# A minibinder against a Borreliaceae DUF5655 protein

An isoleucine in a glycine-rich loop was the most distinctive residue of this site on a DUF5655 domain-containing protein from Borreliaceae. Beside it lay a face of β-strands, bordered by lysines and arginines. All structures and binding effects described here were predicted computationally, and none was measured in a laboratory.

Target sequence: MINNIENKNKTKNLKKFEKLSFDMKTIYQDLESFIFTLKPNKIDKVETKLYTGFKVYNRCFADFIFMPKENKIHITVSVSLNQITLKEGFTRDIGNIGNHGNGNIQIFCTLDSKIQEIKNLIKISYDNKFQKYKKELS

Starting binder, 83 residues: QLISEEDFEDFVEEAVEASKNSPNRKQFMRDILENLGLEVEEEEEEEDEEGLDESFRSELIVLYIRIQRGYEEDEYDKLLAQQ

The two are predicted to dock like this:
């Protein structure tokens, strides 16, 4: 990643990423690389002051909040309750506000997290949003 | 209605500062989050005041994401329906 001119204009959330431990940065970079494999050249990364988001055909399917003081990453995905078994301390239902289409699940990513489980949840979220886009085309 | 990132960031910092006046900061934070519609689960790993503040900010940002995402989805659906 090269962005020398915009380095001075990095978002507050991106600055938080840079303060994460090396191992947490590595975990995030693995997750980001995985995300970009889901649909080559159709995944958009959006940096905001508050979070980093990923969209497929203009629909958000994963958002990341970096938490350097806790050395954690909180992730929001569009996964329905019938697609997941919640695990205390790892996943939480946050769908009591907003859209009830594909649901809203929060993932608590730590150094101890099983990264493949996180990738699986992101894939489900991506599939939910991509299916919505495909239906709109028909 | 779209809430700007700057306005929401200001709200977050005001909420963090207000919590510091409470004799029970965790309960104050829980009350705010529940009033805004996020059911709070007990956390076992809040270690110091900076970590507590960070966790509270994260929860508020989750609420923002849900509001912003809902707004963006609705606007995108309206655009597609106009085709």
């Amino acid at each position: 990643m090269i962005n020398n001119i915009e380095n001075k204009n990095k978002t507050k959330n991106l600055k938080k990423f840079e303060k994460l431990s090396f191992d947490m940065k590595t975990i995030y970079q693995d997750l980001e690389s995985f995300i970009f494999t889901l649909k080559p050249n159709k995944i958009d990364k959006v940096e905001t002051k508050l979070y980093t988001g990923f969209k497929v055909y203009n629909r958000c399917f994963a958002d990341f909040i970096f938490m350097p003081k806790e050395n954690k990453i909180h992730i929001t995905v569009s996964v329905s309750l019938n697609q997941i078994t919640l695990k205390e301390g790892f996943t939480r239902d946050i769908g009591n506000i907003g859209n009830h289409g594909n649901g809203n699940i929060q993932i608590f990513c730590t150094l101890d997290s099983k990264i493949q489980e996180i990738k699986n949840l992101i894939k489900i979220s991506y599939d939910n949003k991509f299916q919505k886009y495909k239906k709109e085309l028909s | 209605q779209l809430i700007s990132e700057e306005d929401f960031e200001d709200f977050v910092e005001e909420a963090v500062e207000a919590s510091k006046n409470s004799p029970n900061r965790k309960q104050f934070m829980r009350d705010i989050l529940e009033n805004l519609g996020l059911e709070v689960e007990e956390e076992e790993e809040e270690e110091d005041e900076e970590g507590l503040d960070e966790s509270f900010r994260s929860e508020l940002i989750v609420l923002y994401i849900r509001i912003q995402r809902g707004y963006e989805e609705d606007e995108y659906d309206k655009l597609l329906a106009q085709q």

The binder's helix 3 ran across the target's strands and past that isoleucine, I97, while helix 1 met target K12 and the T48–L50 loop. Each mutant was made from the running best and compared with it.

## Helix 3 across the strands and the I97 loop

The first substitution was E59Q, in helix 3, where the glutamate formed a salt bridge with target R92. Predicted binding was reduced, and the starting design remained the running best. Glutamine only grazed R92. It has nearly the shape of glutamate, so the missing charge was the likely cause.

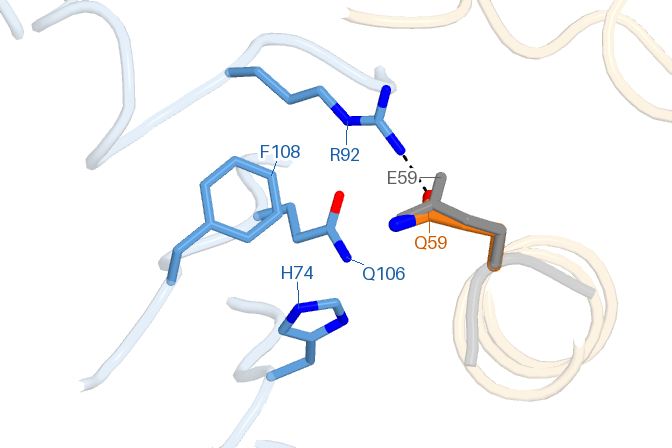
E59Q near target R92, H74 and Q106, with the old side chain in gray, the new one in orange and target residues in blue. Dashes in these pictures mark polar contacts in a single prediction; the description keeps to bonds found in a majority of the models.

Next came E54I, Y64K and R66M together, all in helix 3. Binder E54 had lain against target M67, P68 and K69 and hydrogen-bonded to the backbone of K69 and E70. Binder Y64 had rested on target L50 and Y51, and binder R66 on target I94 and I97, also bonding to their backbone. The combination was predicted to be strongly deleterious and was dropped. No reliable bound structure emerged. Polar bonds and an aromatic contact were removed at once, so no single substitution could be blamed.

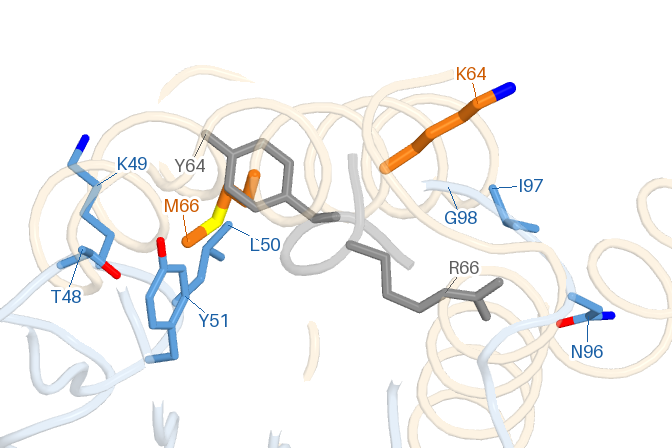
R66M and Y64K laid onto the earlier design's pose, near target L50, Y51 and I97.

R66P changed only the arginine that reached target I94 and I97. Predicted binding was greatly reduced, so it was not kept. This complex could not be modelled with confidence either. Proline lacks the backbone NH that a helix needs, and it probably distorted helix 3 in the middle of the interface.

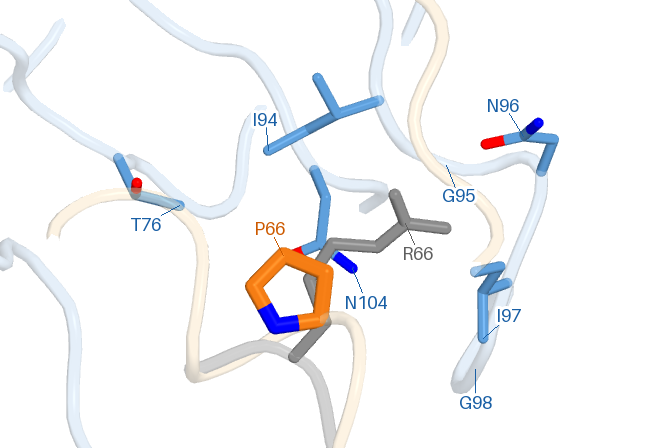
R66P laid onto the earlier design's pose, beside target I94, G95, N96 and I97.

Another mutant combined E5I, E54Q and S58L. In helix 1, E5 had touched target T48 and bonded to the backbone of K49. In helix 3, E54 had held the target's M67–E70 stretch, while S58 touched M67 and hydrogen-bonded to H74. A large reduction in predicted binding ruled this set out. Its placement on the target was uncertain. Leucine may have crowded the space that serine occupied, but the three effects could not be separated.

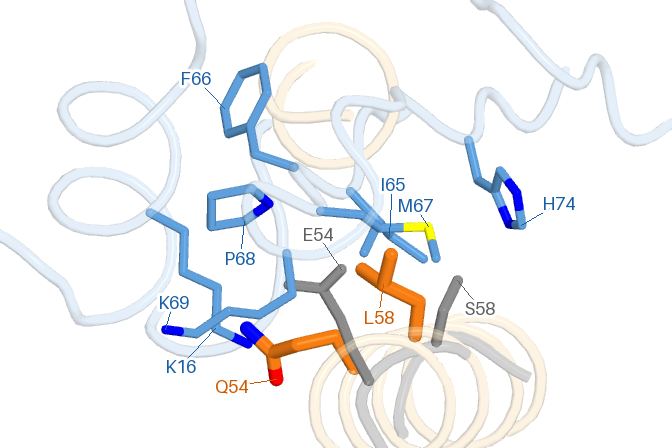
E54Q and S58L laid onto the earlier design's pose, near target M67, K69 and H74.

G70A added a methyl group to a helix 3 position that had made no steady contact with the target. It was predicted to be beneficial and became the running best. Alanine sat against target I97, and its backbone hydrogen-bonded to target H100. Binder I61 and I65 also picked up target Y51 and T76, respectively, although binder R66 loosened its hold on the loop. Alanine probably both steadied the helix and covered some exposed nonpolar surface.

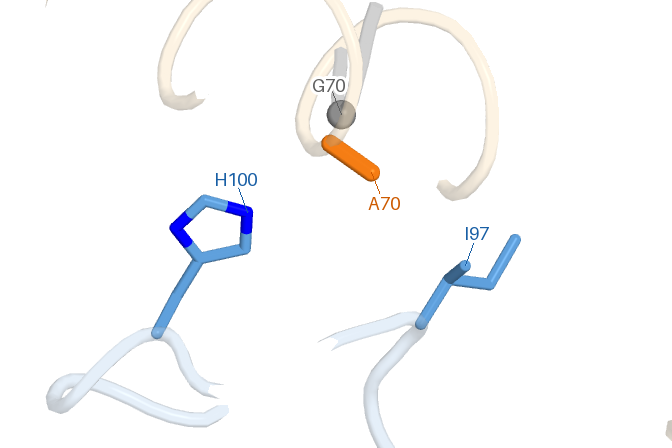
G70A beside target I97 and H100.

## The charged rim and the strand face

In helix 1, E13L replaced a glutamate that, in the running best, formed a salt bridge with target K12. Predicted binding was sharply reduced, and the glutamate stayed. Leucine hardly reached K12, binder R57 came close to the like-charged target K16, and binder L38 and I67 lost contact with the I97 loop. The lost ion pair may have helped set the angle of the whole binder.

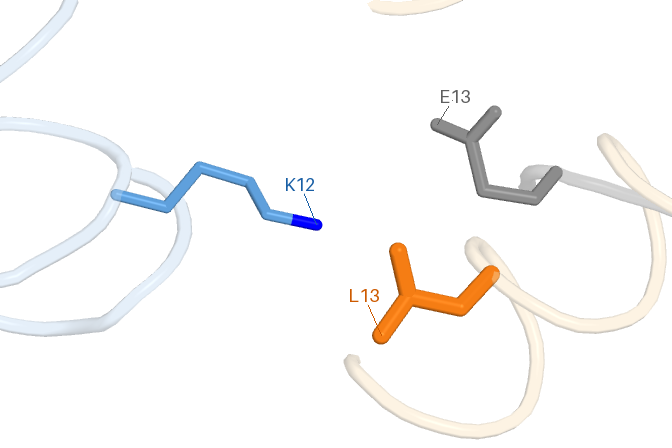
E13L next to target K12.

S58A removed the hydroxyl from the serine that touched target M67 and bonded to H74. This was predicted to be neutral and was not adopted. Alanine kept the M67 contact without the hydrogen bond, suggesting that a small side chain was enough here.

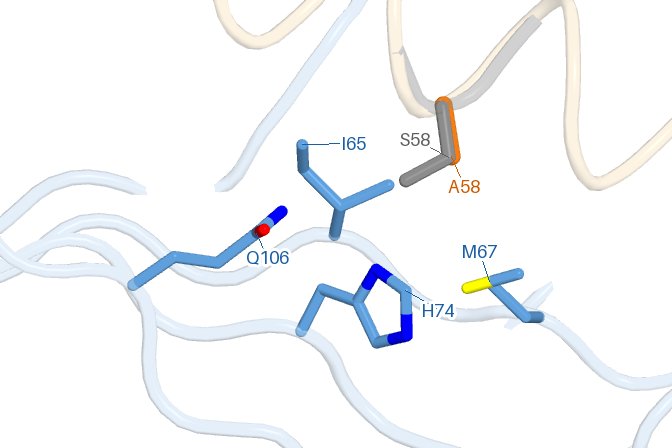
S58A facing target M67 and H74.

R69M altered a helix 3 arginine that formed a salt bridge with target D63, lay on T76 and V77, and hydrogen-bonded to S78, N104 and the T76 backbone. Predicted binding was reduced, so arginine was retained. Methionine merely brushed target C60, S78, N104 and K129, and binder A70 slipped off target I97. Though similarly long, methionine could not supply the charge or hydrogen-bond donors that this polar patch appeared to need.

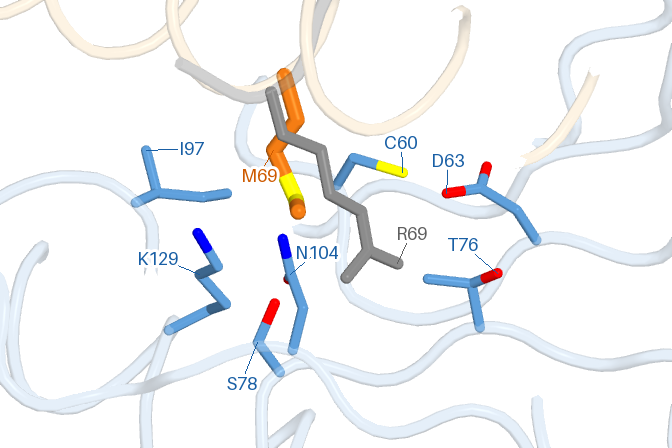
R69M among target C60, D63, S78 and N104.

L38F, E50L and Y76R were tried together. The binder's loop residue L38 had touched target I94. In helix 3, E50 had paired with target K69, and Y76 had lain against target N58 and R59, hydrogen-bonding to N58. The mutant was predicted to be highly deleterious and was set aside. Phenylalanine contacted target I97 instead, leucine touched K69 without a salt bridge, and the new arginine kept a backbone bond to N58 but sat beside the positive R59. A poorer charge match at both ends of helix 3 was a plausible cause, though nothing isolated it.

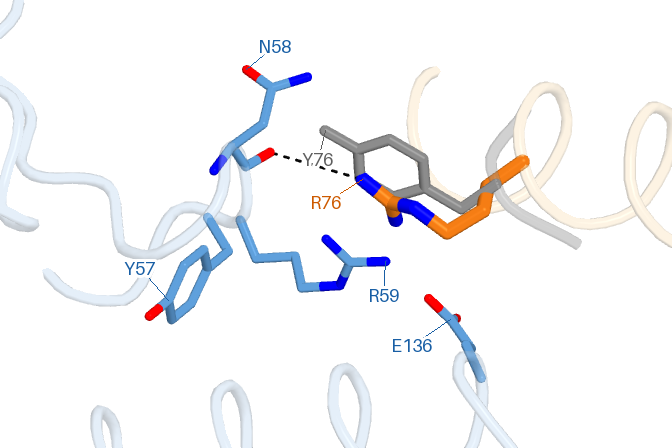
Y76R near target N58, R59 and E136.

The following mutant carried E9Y, E13Q and E72D. Binder E9 and E13 had both formed salt bridges with target K12, and E9 also touched L50. Binder E72, in helix 3, had paired with target K55. Predicted binding was greatly reduced, leaving the running best as it was. Tyrosine lay against target K49, glutamine found no steady partner, and the shorter aspartate scarcely reached K55. Stripping K12 of its acidic partners would fit the E13L result, although E72D could also have contributed.

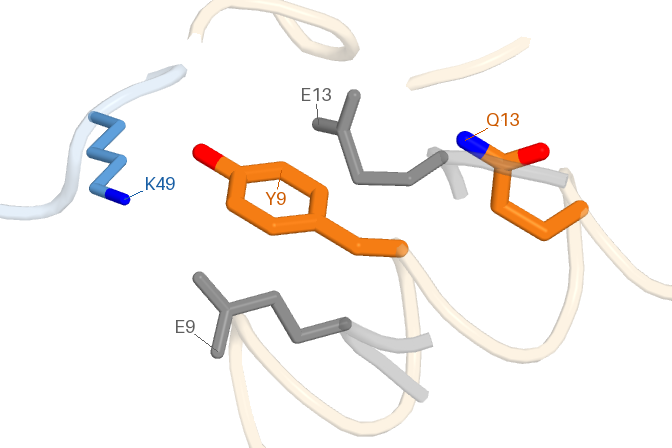
E9Y and E13Q near target K49, with the old binder laid onto the new pose.

## The flanking loops and the middle of helix 3

R66G removed the side chain that now bonded to the backbone of target I94 and rested on N96 and I97. The substitution was predicted to be deleterious and was not carried forward. Glycine made only glancing contact with target I97, G98 and N104, and binder L38 lost target I94. Poorer coverage of the loop and a more flexible helix may both have mattered.

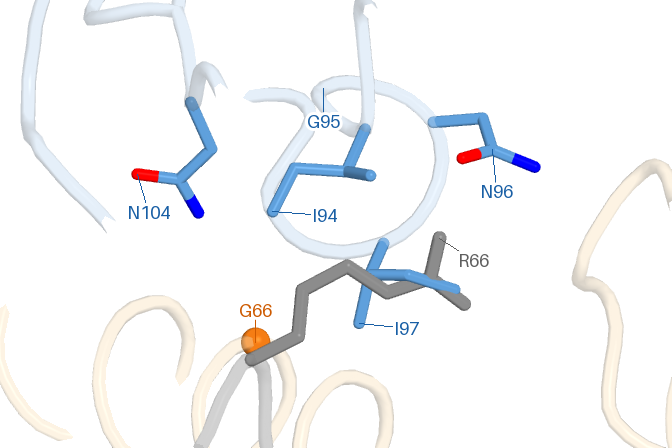
R66G beside target I94, N96, I97 and N104.

Then came E5V, E9D and G51E. Binder E5 had touched target T48 and bonded to the K49 backbone, E9 had contacted target K12 and L50, and G51, in helix 3, had barely met target K69 and E70. Predicted binding was improved, making this the new running best. Valine nestled against target T48, K49 and L50. Aspartate kept the K12 salt bridge and L50 contact while adding K49, and the new glutamate leaned on target K69 and E70. Closer packing and the removal of another helical glycine were both plausible reasons, but the gain belonged to the set.

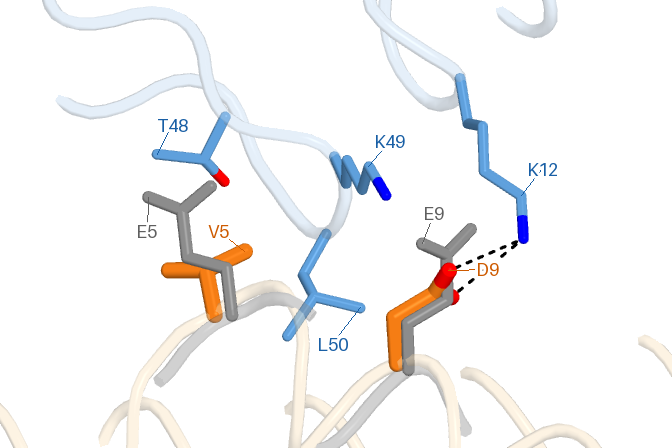
E9D and E5V against target K12, T48, K49 and L50.

E50M, R69H and E72P all fell in helix 3. Binder E50 had paired with target K69, R69 had paired with target D63 and touched C60, and E72 by now only grazed C60. Together they were predicted to be severely deleterious and were discarded. No dependable binding pose was found. Two salt-bridging residues were replaced and a proline entered the helix, and any of these could have been responsible.

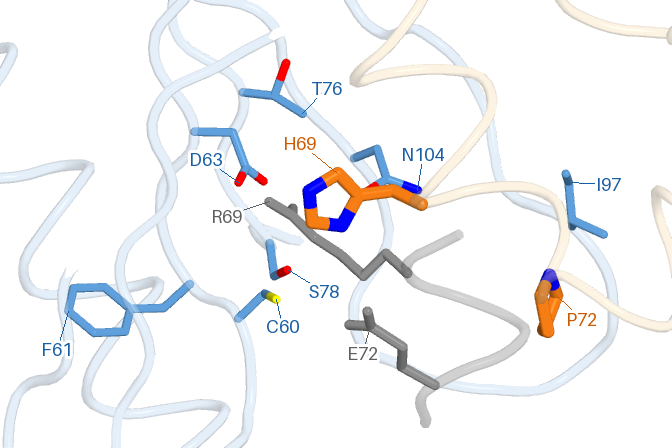
R69H and E72P laid onto the earlier design's pose, near target C60, D63 and S78.

I65L swapped isomers at a central helix 3 position, which lay on the target's Y51, D63, I65 and T76. Predicted binding was essentially unchanged, and isoleucine stayed. Leucine kept only the Y51 and D63 contacts, so the exact branching seemed to matter little.

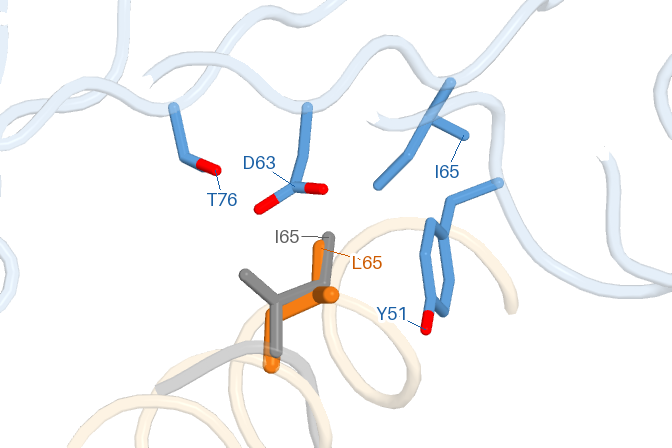
Binder I65L over the target's Y51, D63, I65 and T76.

E6D in helix 1 was combined with V62T and R66A in helix 3. Binder E6 had touched target K49, V62 had touched target I94, and R66 had held the target's I94–I97 stretch. The set was predicted to be neutral, so the running best stood. Aspartate formed a salt bridge with K49, threonine kept I94 and added a hydrogen bond to target Q106, and alanine still touched I97. The new bonds may have offset the loss of arginine. Alternatively, alanine may have sufficed because it supports a helix better than glycine or proline.

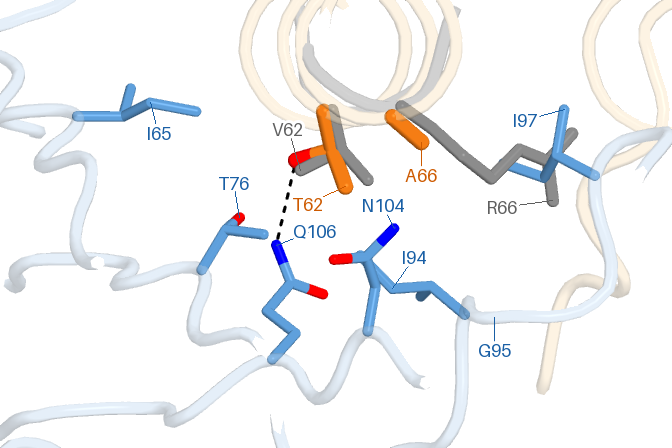
R66A and V62T near target I94, I97 and Q106.

R57E reversed the charge of a helix 3 residue that made only faint contact with target K16. Predicted binding was greatly reduced, and the mutant was rejected. The glutamate did form salt bridges with target K12 and K16, but binder D9 lost its own bridge to K12, and both V5 and D9 left target L50. The new acid may have competed for K12 and displaced helix 1, although the contacts did not fully explain so large an effect.

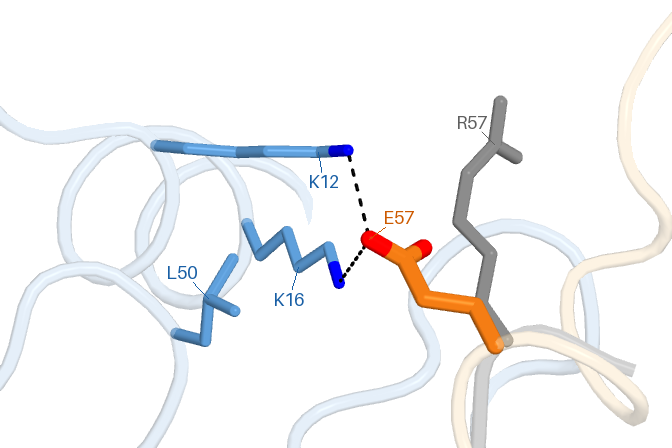
R57E near target K12, K16 and L50.

## The whole interface

The best design carried E5V, E9D, G51E and G70A. Its predicted binding was improved over the start, and its interface was modelled with confidence.

Final sequence: QLISVEDFDDFVEEAVEASKNSPNRKQFMRDILENLGLEVEEEEEEEDEEELDESFRSELIVLYIRIQRAYEEDEYDKLLAQQ

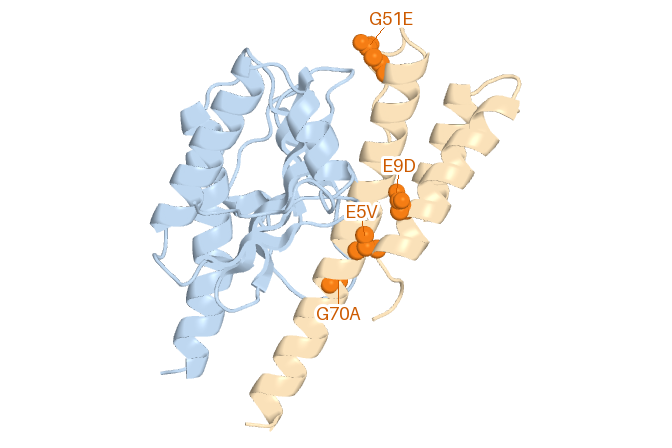
The final complex, with the target in pale blue, the binder in pale orange and the side chains that differ from the start as orange spheres.

The predictions favored an intact helix 3 with a nonpolar center. Binder I61, V62, Y64 and I65 covered target L50, Y51, I94 and the neighboring strands, with leucine tolerated at binder position 65. Alanine was preferred to glycine at binder position 70, against target I97, and either serine or alanine suited position 58.

Around that center, the predictions favored specific charge pairs: binder E13 with target K12, binder E59 with target R92, and binder R69 with target D63. Binder V5, D9 and E51 were supported as a group, while E50, E54 and Y76 were changed only in combinations, leaving their individual worth uncertain.

The changes to avoid, by these predictions, were proline or glycine at binder position 66, uncharged replacements for E13, E59 or R69, and glutamate at position 57, where new salt bridges came at the expense of helix 1's existing contacts.